Scientist: Which surface of the target does this nanobody cover?

Colleague: A helical stretch and nearby loops on an Acinetobacter transcriptional regulator, the AbiEi antitoxin of a type IV toxin-antitoxin system. Nothing here is measured: the structures and outcomes are all computed predictions.

Scientist: The target sequence is: MLNIAKAVQERVKEFHLGHVFSVDEFKQLGKVEAVYQELHRLNEEGVINRIQHGVYYKPEPNRMLKGRYLSPDVYEVVKVIAEKNGELIQVHGGMAANRLKLSTQVPVMAVFYTSGNSREFSIGGTQVRLLHTKNSKFFQYPFNSRVGMAISALLFLGKESVDLNMVKKLEKTLTSEEWILLYQSSLPAWLHKLLDDQKTKFYF

The starting nanobody, numbered sequentially rather than by an antibody scheme, is: EVQLVESGGGLVQAGGSLRLSCAASGSIFSLNIVGWYRQAPGKQRVVVASINPGGNTLYSNSVKGRFTISRDNAKNTVYLQMNSLKPEDTAVYYCWLITPSAEKYWGQGTQVTVSS

Predicted complex (target, then binder):
């Protein structure tokens, strides 16, 4: 007979500190209520911390603040939530523009596009907002990838704000491979035209 | 892991044609951009052509109108039809694949030599 509690314990032991995971990590065990009972017990013991229903992390001690723990990585938490719910996600265009050095504005909250319902929640004191969109162009590439963020930023900034200087900055930021991915992506006509006007980098 | 195996290179007279093939291992071929780079003696490796999952193509200016890239997703194969070959087309041609995560894979290369 499979010992669910022991299987969960041994798997959690293998996780690195700071690892974010969902109940889906254990779906192959087939006894979801027993998995939840053991995760609850490990949470009560402080072996893991619950972020929301079915989503947990293995706490990492803060080396500078004795007795305190580092907050979980917001991007990893959102990734795990999306995977658990079968949602597509991408970094919101404002955040993406900042991370790609296209904007100097520093976001106060973490914002993401989702194929699911719009919602807000808190992760370790950081406000997180998921914004629904039907525009599949935001989901062409993996979450938090540079090409995915480039599309997110450019679509968010829009036709009236994106110019050749911005495209030149982006070309310098992206690798040649990432640039090829961007150029051959599904994009609005105005953006494809603008990329055509900038001489593309096809050399190593 | 993805592995790429080129074939179809060789010696041809100027004005002639060759067809390069590149077979890819792995069921994810249909999700990737695939294409061809070439490296002439003493020069940098440069893009020749690429084709995305949807069939959209990109050609370097030096080959546009003479070369045609195509893909057969059922056979995990990309082709380069090279017509009206010139001595300047002499190079090692590399099959190339990039995933949506920007992971890059290269073939071993196949020599194309165009004599005058």
């Amino acid at each position: 007979m499979l010992n669910i509690a022991k299987a969960v314990q041994e798997r959690v032991k293998e996780f690195h500190l700071g690892h974010v995971f969902s109940v889906d990590e254990f779906k192959q065990l087939g006894k979801v209520e027993a998995v939840y009972q053991e995760l609850h017990r490990l949470n009560e013991e402080g072996v893991i911390n619950r972020i929301q229903h079915g989503v947990y992390y293995k706490p990492e001690p803060n080396r500078m603040l004795k007795g305190r723990y580092l907050s979980p990585d917001v991007y990893e938490v959102v990734k795990v939530i999306a995977e658990k719910n079968g949602e597509l996600i991408q970094v919101h265009g404002g955040m993406a523009a900042n991370r790609l050095k296209l904007s100097t504005q520093v976001p106060v909250m973490a914002v993401f596009y989702t194929s699911g319902n719009s919602r807000e929640f808190s992760i370790g004191g950081t406000q997180v907002r998921l914004l629904h969109t039907k525009n599949s162009k935001f989901f062409q590439y993996p979450f938090n990838s540079r090409v995915g963020m480039a599309i997110s930023a450019l679509l968010f900034l829009g036709k009236e704000s994106v110019d050749l200087n911005m495209v030149k900055k982006l070309e310098k930021t992206l690798t040649s491979e990432e640039w090829i991915l961007l150029y051959q992506s599904s994009l609005p006509a105005w953006l494809h035209k603008l990329l055509d006007d900038q001489k593309t980098k096809f050399y190593f | 892991e993805v592995q790429l195996v080129e074939s179809g290179g060789g010696l041809v007279q100027a004005g002639g044609s060759l067809r390069l093939s590149c077979a890819a291992s792995g069921s994810i071929f249909s999700l990737n951009i695939v294409g061809w780079y070439r490296q002439a003696p003493g020069k940098q490796r440069v893009v020749v052509a690429s084709i995305n999952p949807g069939g959209n193509t990109l050609y370097s200016n030096s080959v546009k109108g003479r070369f045609t890239i195509s893909r057969d997703n059922a056979k995990n194969t990309v082709y380069l039809q090279m017509n009206s070959l010139k001595p300047e087309d002499t190079a090692v041609y590399y099959c190339w694949l990039i995933t949506p995560s920007a992971e890059k894979y290269w073939g071993q290369g196949t020599q194309v030599t165009v004599s005058s």

Each candidate mutates the template, meaning the best nanobody so far. What does Pro100Ala do in CDR3, where the proline rests against target Tyr141?

Colleague: It comes out ahead in the prediction and becomes the template. Alanine keeps that contact, so the gain may come from a less constrained backbone.

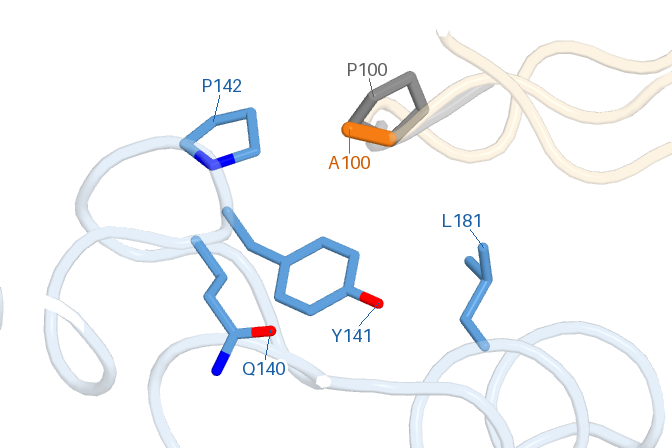
Pro100Ala beside target Tyr141 and Pro142, with the old side chain gray, the new one orange and target residues blue. The close-ups each come from a single predicted structure, whose polar contacts are dashed; the text counts only contacts that most of the models share.

Scientist: And Asn56Gln + Leu58Met + Ser101Val? In CDR2, Asn56's backbone hydrogen-bonds to target Gln184, and Leu58 lies against target Tyr183 and Gln184. In CDR3, Ser101 grazes target Pro142.

Colleague: This is predicted to diminish binding. Methionine adds target Ile180 and Phe202, and valine sits against Pro142, but Gln184 loses its contacts with binder Ile33 and the Ser50 backbone. Those losses may outweigh the added packing.

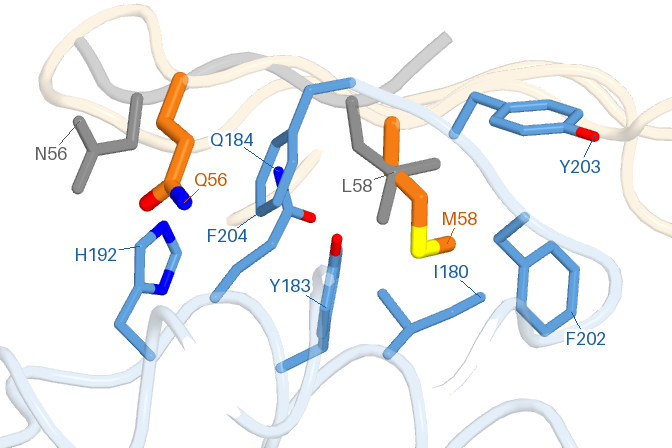
Asn56Gln + Leu58Met near target Ile180, Tyr183, Gln184 and Phe202.

Scientist: What about Ile33Gln? That CDR1 isoleucine meets target Leu181 and Gln184.

Colleague: It comes out far behind in the prediction, with no reliable placement on the target. A polar amide is probably a poor partner for the leucine.

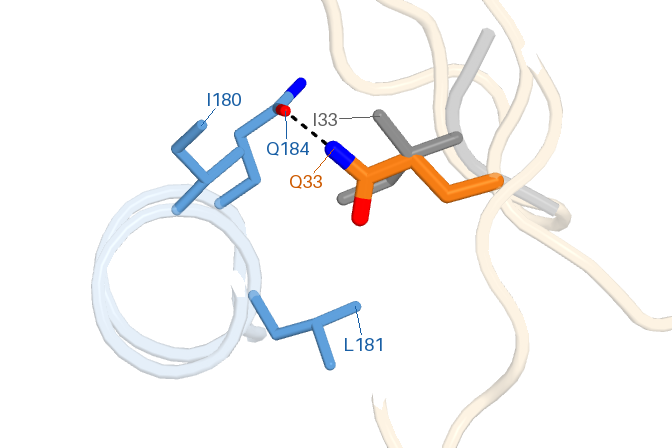
Ile33Gln beside target Ile180, Leu181 and Gln184.

Scientist: Take Leu58Arg + Tyr59Asn + Thr99Ser. Leu58 contacts target Tyr183 and Gln184, neighboring Tyr59 has no consistent partner, and Thr99 in CDR3 brushes target Leu181.

Colleague: The candidate comes out behind in the prediction. Arginine keeps the packing and hydrogen-bonds to target His192, but the nanobody shifts, gaining framework contacts with target Tyr203 and Phe204 while Ala100 leaves target Tyr141. The shift may be the cost, though no single mutation can be blamed.

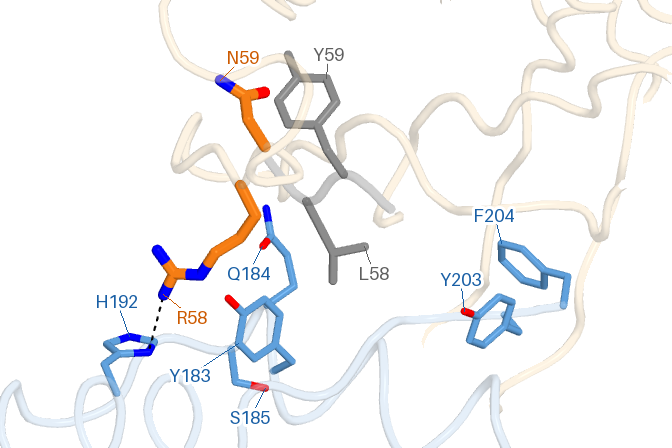
Leu58Arg + Tyr59Asn near target Tyr183, Gln184 and His192.

Scientist: How does Ser101Pro fare, at the serine that skims target Pro142?

Colleague: It is predicted to diminish binding. The two prolines pack together, so the contacts don't explain it. Perhaps the ring restricts CDR3 unfavorably.

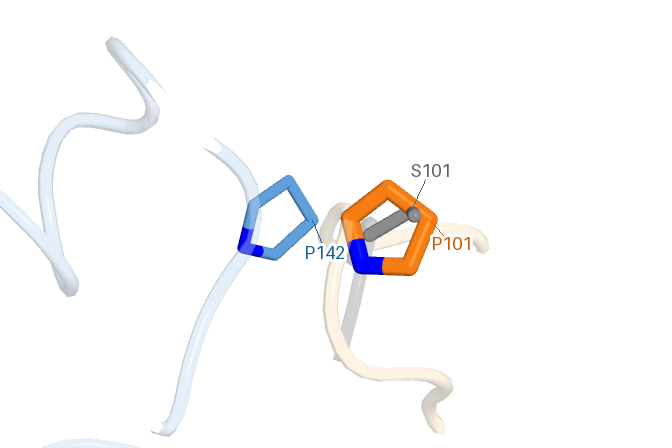
Ser101Pro beside target Pro142.

Scientist: And Ser50His? This CDR2 serine hydrogen-bonds to target Gln184 through both backbone and side chain.

Colleague: The prediction puts it behind the template. Histidine packs against target Ile180 and Gln184 and keeps a side-chain hydrogen bond, but the backbone bond disappears. The ring may be too bulky for the original geometry.

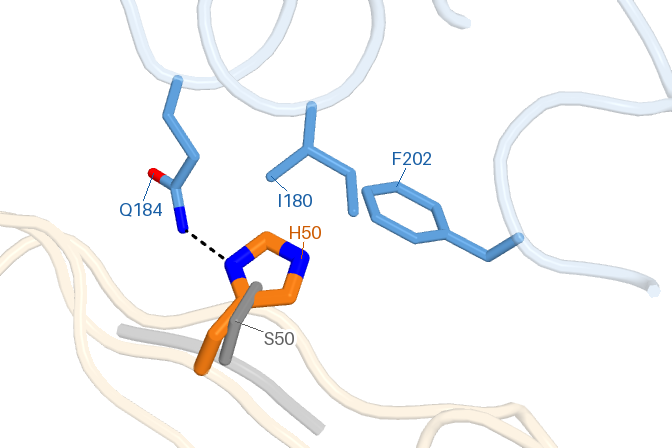
Ser50His near target Ile180, Gln184 and Phe202.

Scientist: What of Leu58Ala + Ala100Asp + Lys104Glu? Leu58 covers target Tyr183 and Gln184, Ala100 meets target Tyr141, and Lys104 in CDR3 forms a salt bridge with target Glu177.

Colleague: Together they are predicted to diminish binding sharply, and no dependable complex emerges. Lost packing and a negative charge facing Glu177 are both plausible causes.

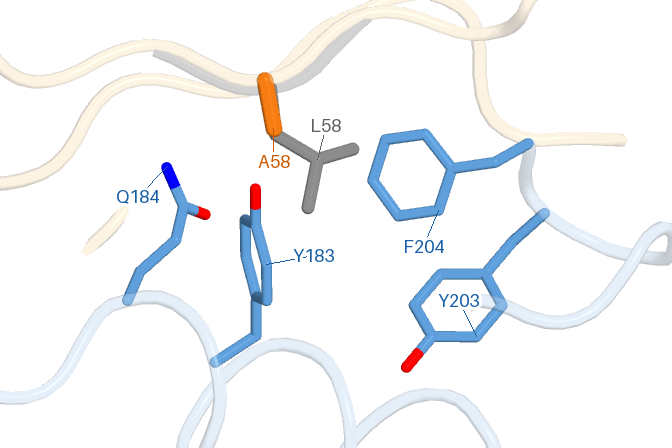
Leu58Ala overlaid on the template's pose, near target Tyr183 and Gln184.

Scientist: Consider Ile33Pro + Ser50Glu + Leu58Ser. All the original residues touch target Gln184, with Ile33 also on target Leu181 and Leu58 on target Tyr183.

Colleague: That comes out far behind in the prediction, with the nanobody's position uncertain. Shrinking two hydrophobic side chains while adding a charge probably dismantles the surface around Gln184.

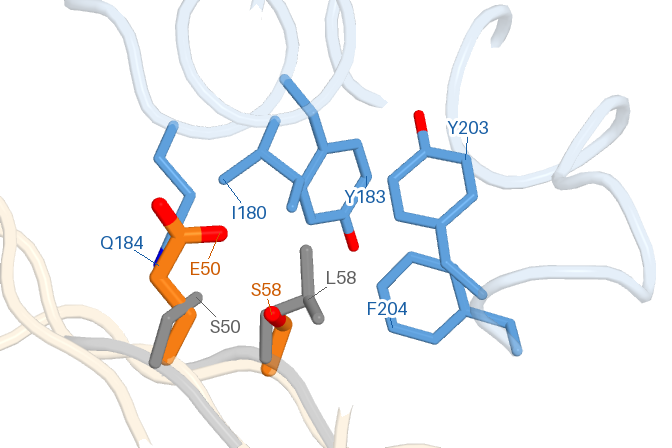
Ser50Glu + Leu58Ser overlaid on the template's pose, near target Ile180, Tyr183 and Gln184.

Scientist: And Thr99Val + Ser101Gly + Lys104Tyr? Thr99 and Ser101 lightly touch target Leu181 and Pro142 respectively, and Lys104 pairs with target Glu177.

Colleague: Predicted binding is greatly diminished. The nanobody shifts, tyrosine lands on Leu181, and the salt bridge goes. Binder Ile98 also loses Glu177, while binder Trp96 moves from target Ile180 to Leu181. CDR3 seems to slip out of register with the helix.

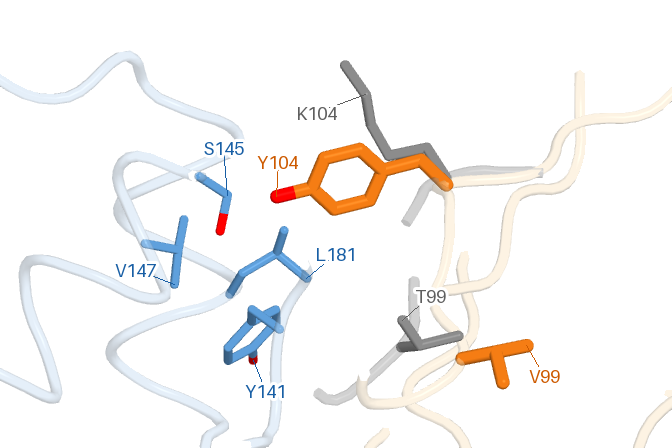
Thr99Val + Lys104Tyr near target Tyr141 and Leu181, with the template overlaid on the new pose.

Scientist: What does Ile33Tyr do, where isoleucine leans on target Leu181 and Gln184?

Colleague: It falls far behind in the prediction and has no trustworthy docking arrangement. Taken with the glutamine result, this suggests the site needs a compact, nonpolar side chain.

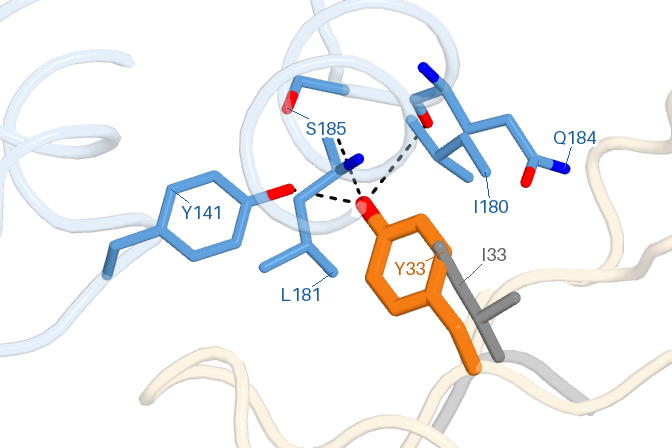
Ile33Tyr near target Tyr141, Leu181 and Gln184.

Scientist: How about Ser101Trp, again at that glancing contact with target Pro142?

Colleague: It is predicted to boost binding and joins Ala100 in the template. Tryptophan lies against target Pro142 and Ser145. In the framework, Tyr37 gains target Phe204, Val46 gains target Tyr203, and Arg45 forms a backbone-to-backbone hydrogen bond with Phe204. Proline at 101 also reaches Pro142, so the benefit probably depends on the broad aromatic face or these distant gains.

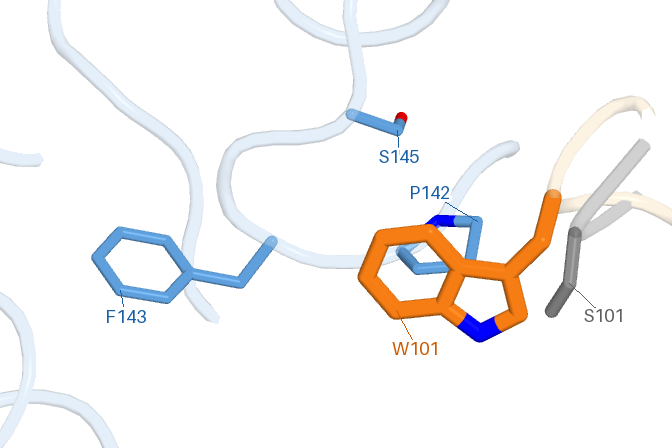
Ser101Trp beside target Pro142, Phe143 and Ser145.

Scientist: Take Asn56Ser + Ile98Leu + Lys104Met. Asn56's backbone bonds to target Gln184, Ile98 contacts target Glu177 and Leu181, and Lys104 makes the salt bridge to Glu177.

Colleague: This comes out ahead in the prediction, and all three enter the template. Serine keeps the backbone bond, leucine adds target Ile180, and methionine spans target Glu177 and Phe204. Binder Ala100 and Trp101 lose target Pro142 and Ser145 respectively. Wider nonpolar packing may more than repay the lost salt bridge, but the credit belongs to the set.

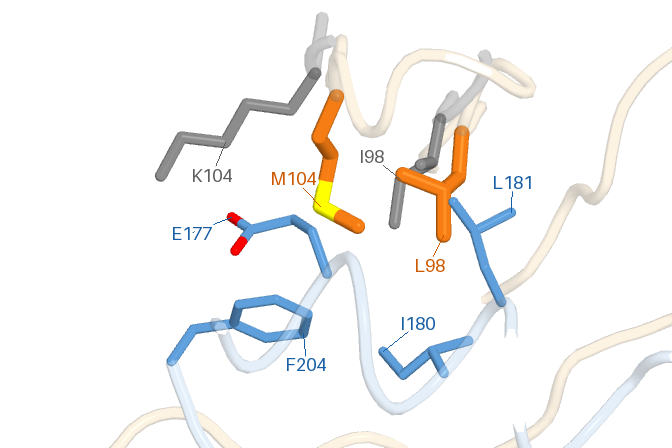
Ile98Leu + Lys104Met near target Glu177, Ile180, Leu181 and Phe204.

Scientist: And Ser56Asp, at the new serine whose backbone bonds to target Gln184?

Colleague: It is predicted to diminish binding. The bond survives, so the contacts offer no explanation, although the added charge might be unwelcome.

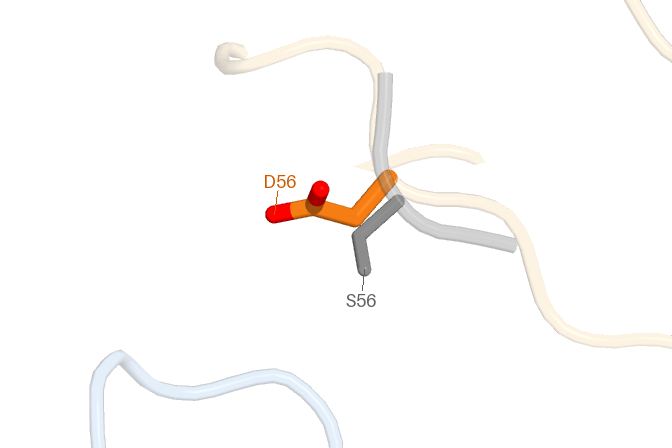
Ser56Asp, with no target residue close enough to be drawn.

Scientist: What about Thr57Arg + Leu98Tyr + Ala102Arg? Thr57 in CDR2 grazes target Gln184. In CDR3, Leu98 sits on target Glu177, Ile180 and Leu181, and Ala102 brushes target Glu177, Glu178 and Leu181.

Colleague: The prediction leaves this candidate far behind, without a credible bound position. Every replacement is larger, so crowding against the helix is a reasonable guess.

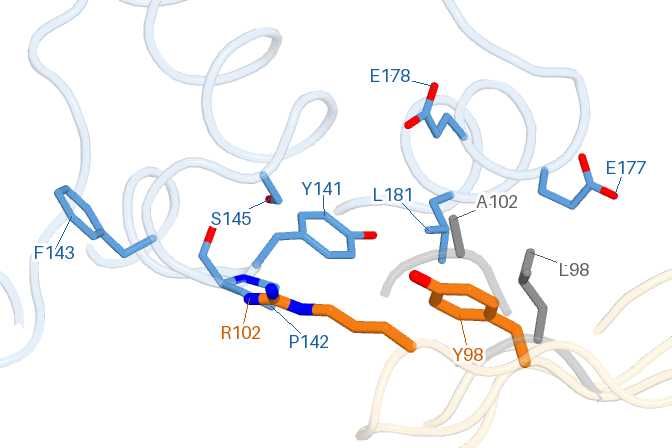
Leu98Tyr + Ala102Arg overlaid on the template's pose, near target Glu177, Glu178 and Leu181.

Scientist: And Ile51Pro + Leu58Tyr + Ala102Val? Ile51 in CDR2 just reaches target Gln184, Leu58 now covers target Tyr183, Gln184 and Phe202, and Ala102 skims the helix.

Colleague: They are predicted to diminish binding greatly, leaving the complex ill defined. Proline could distort the CDR2 strand, or the larger side chains might not fit.

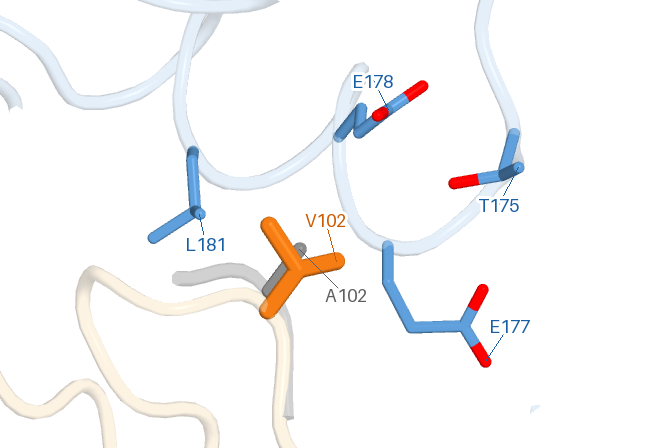
Ala102Val beside target Glu177, Glu178 and Leu181.

Scientist: Consider Ile51Ser + Thr57Gln + Trp96Arg. Ile51 and Thr57 make slight contact with target Gln184, as Trp96 in CDR3 does with target Ile180.

Colleague: It comes out far behind in the prediction, with no settled placement. Such light contacts explain little. Ile51 and Trp96 may instead support the nanobody's own structure.

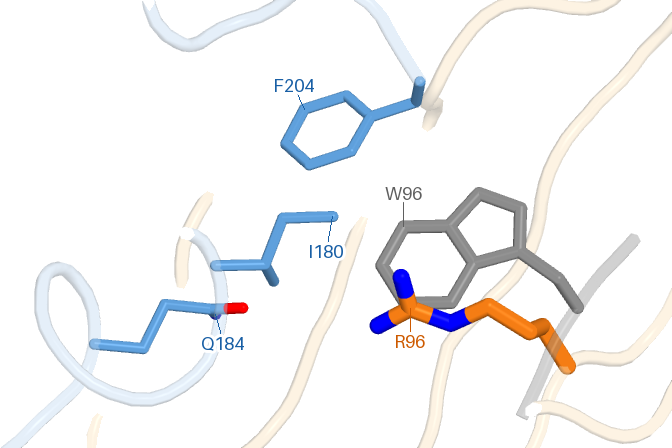
Trp96Arg near target Ile180, Gln184 and Phe204.

Scientist: What does Ala102Lys do, where alanine lightly touches target Glu177, Glu178 and Leu181?

Colleague: Predicted binding is sharply diminished, and the nanobody cannot be placed with confidence. The glutamates look like partners for lysine, but space may matter more than charge. That fits the candidates carrying arginine or valine here, though they have other mutations too.

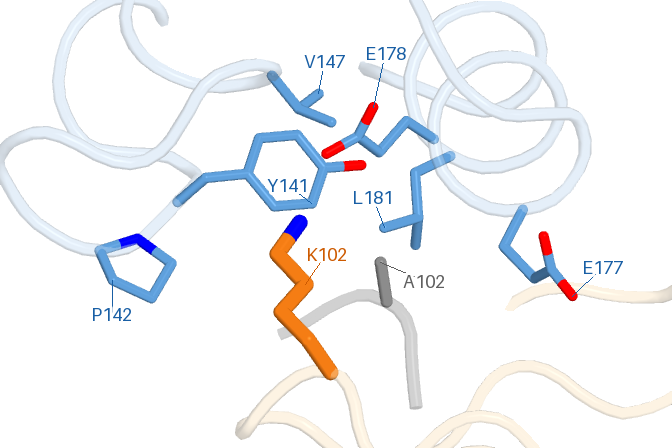
Ala102Lys overlaid on the template's pose, near target Glu177, Glu178 and Leu181.

Scientist: Which design is best overall?

Colleague: The one carrying Asn56Ser + Ile98Leu + Pro100Ala + Ser101Trp + Lys104Met. It comes out far ahead of the start in the prediction, with moderate confidence in its modelled interface.

Its sequence is: EVQLVESGGGLVQAGGSLRLSCAASGSIFSLNIVGWYRQAPGKQRVVVASINPGGSTLYSNSVKGRFTISRDNAKNTVYLQMNSLKPEDTAVYYCWLLTAWAEMYWGQGTQVTVSS

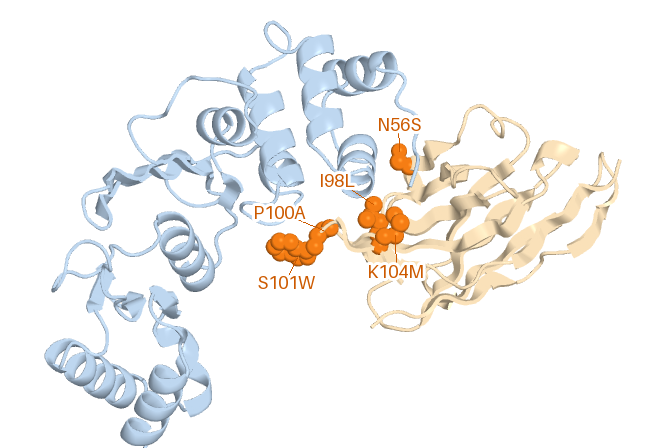
The final complex, with the target pale blue, the binder pale orange and the side chains that differ from the start as orange spheres.

Scientist: So what does this target want from a binder?

Colleague: The predictions favor aliphatic packing along the helix, combined with hydrogen bonds around target Gln184. Binder Ile33, Leu58 and Leu98 supply the packing, while the small, neutral Ser50, Asn52 and Ser56 supply the bonds.

On the loops, they favor a small Ala100 against target Tyr141 and an aromatic Trp101 against target Pro142. Framework Tyr37 and residues 44 to 47 hold target Phe202, Tyr203 and Phe204 through packing and backbone hydrogen bonds. Binder Met104 links target Glu177 and Phe204, so a salt bridge there appears dispensable.

They argue against polar or bulky replacements at binder position 33, histidine at 50, aspartate at 56, proline at 101, and lysine, or probably anything larger than alanine, at 102.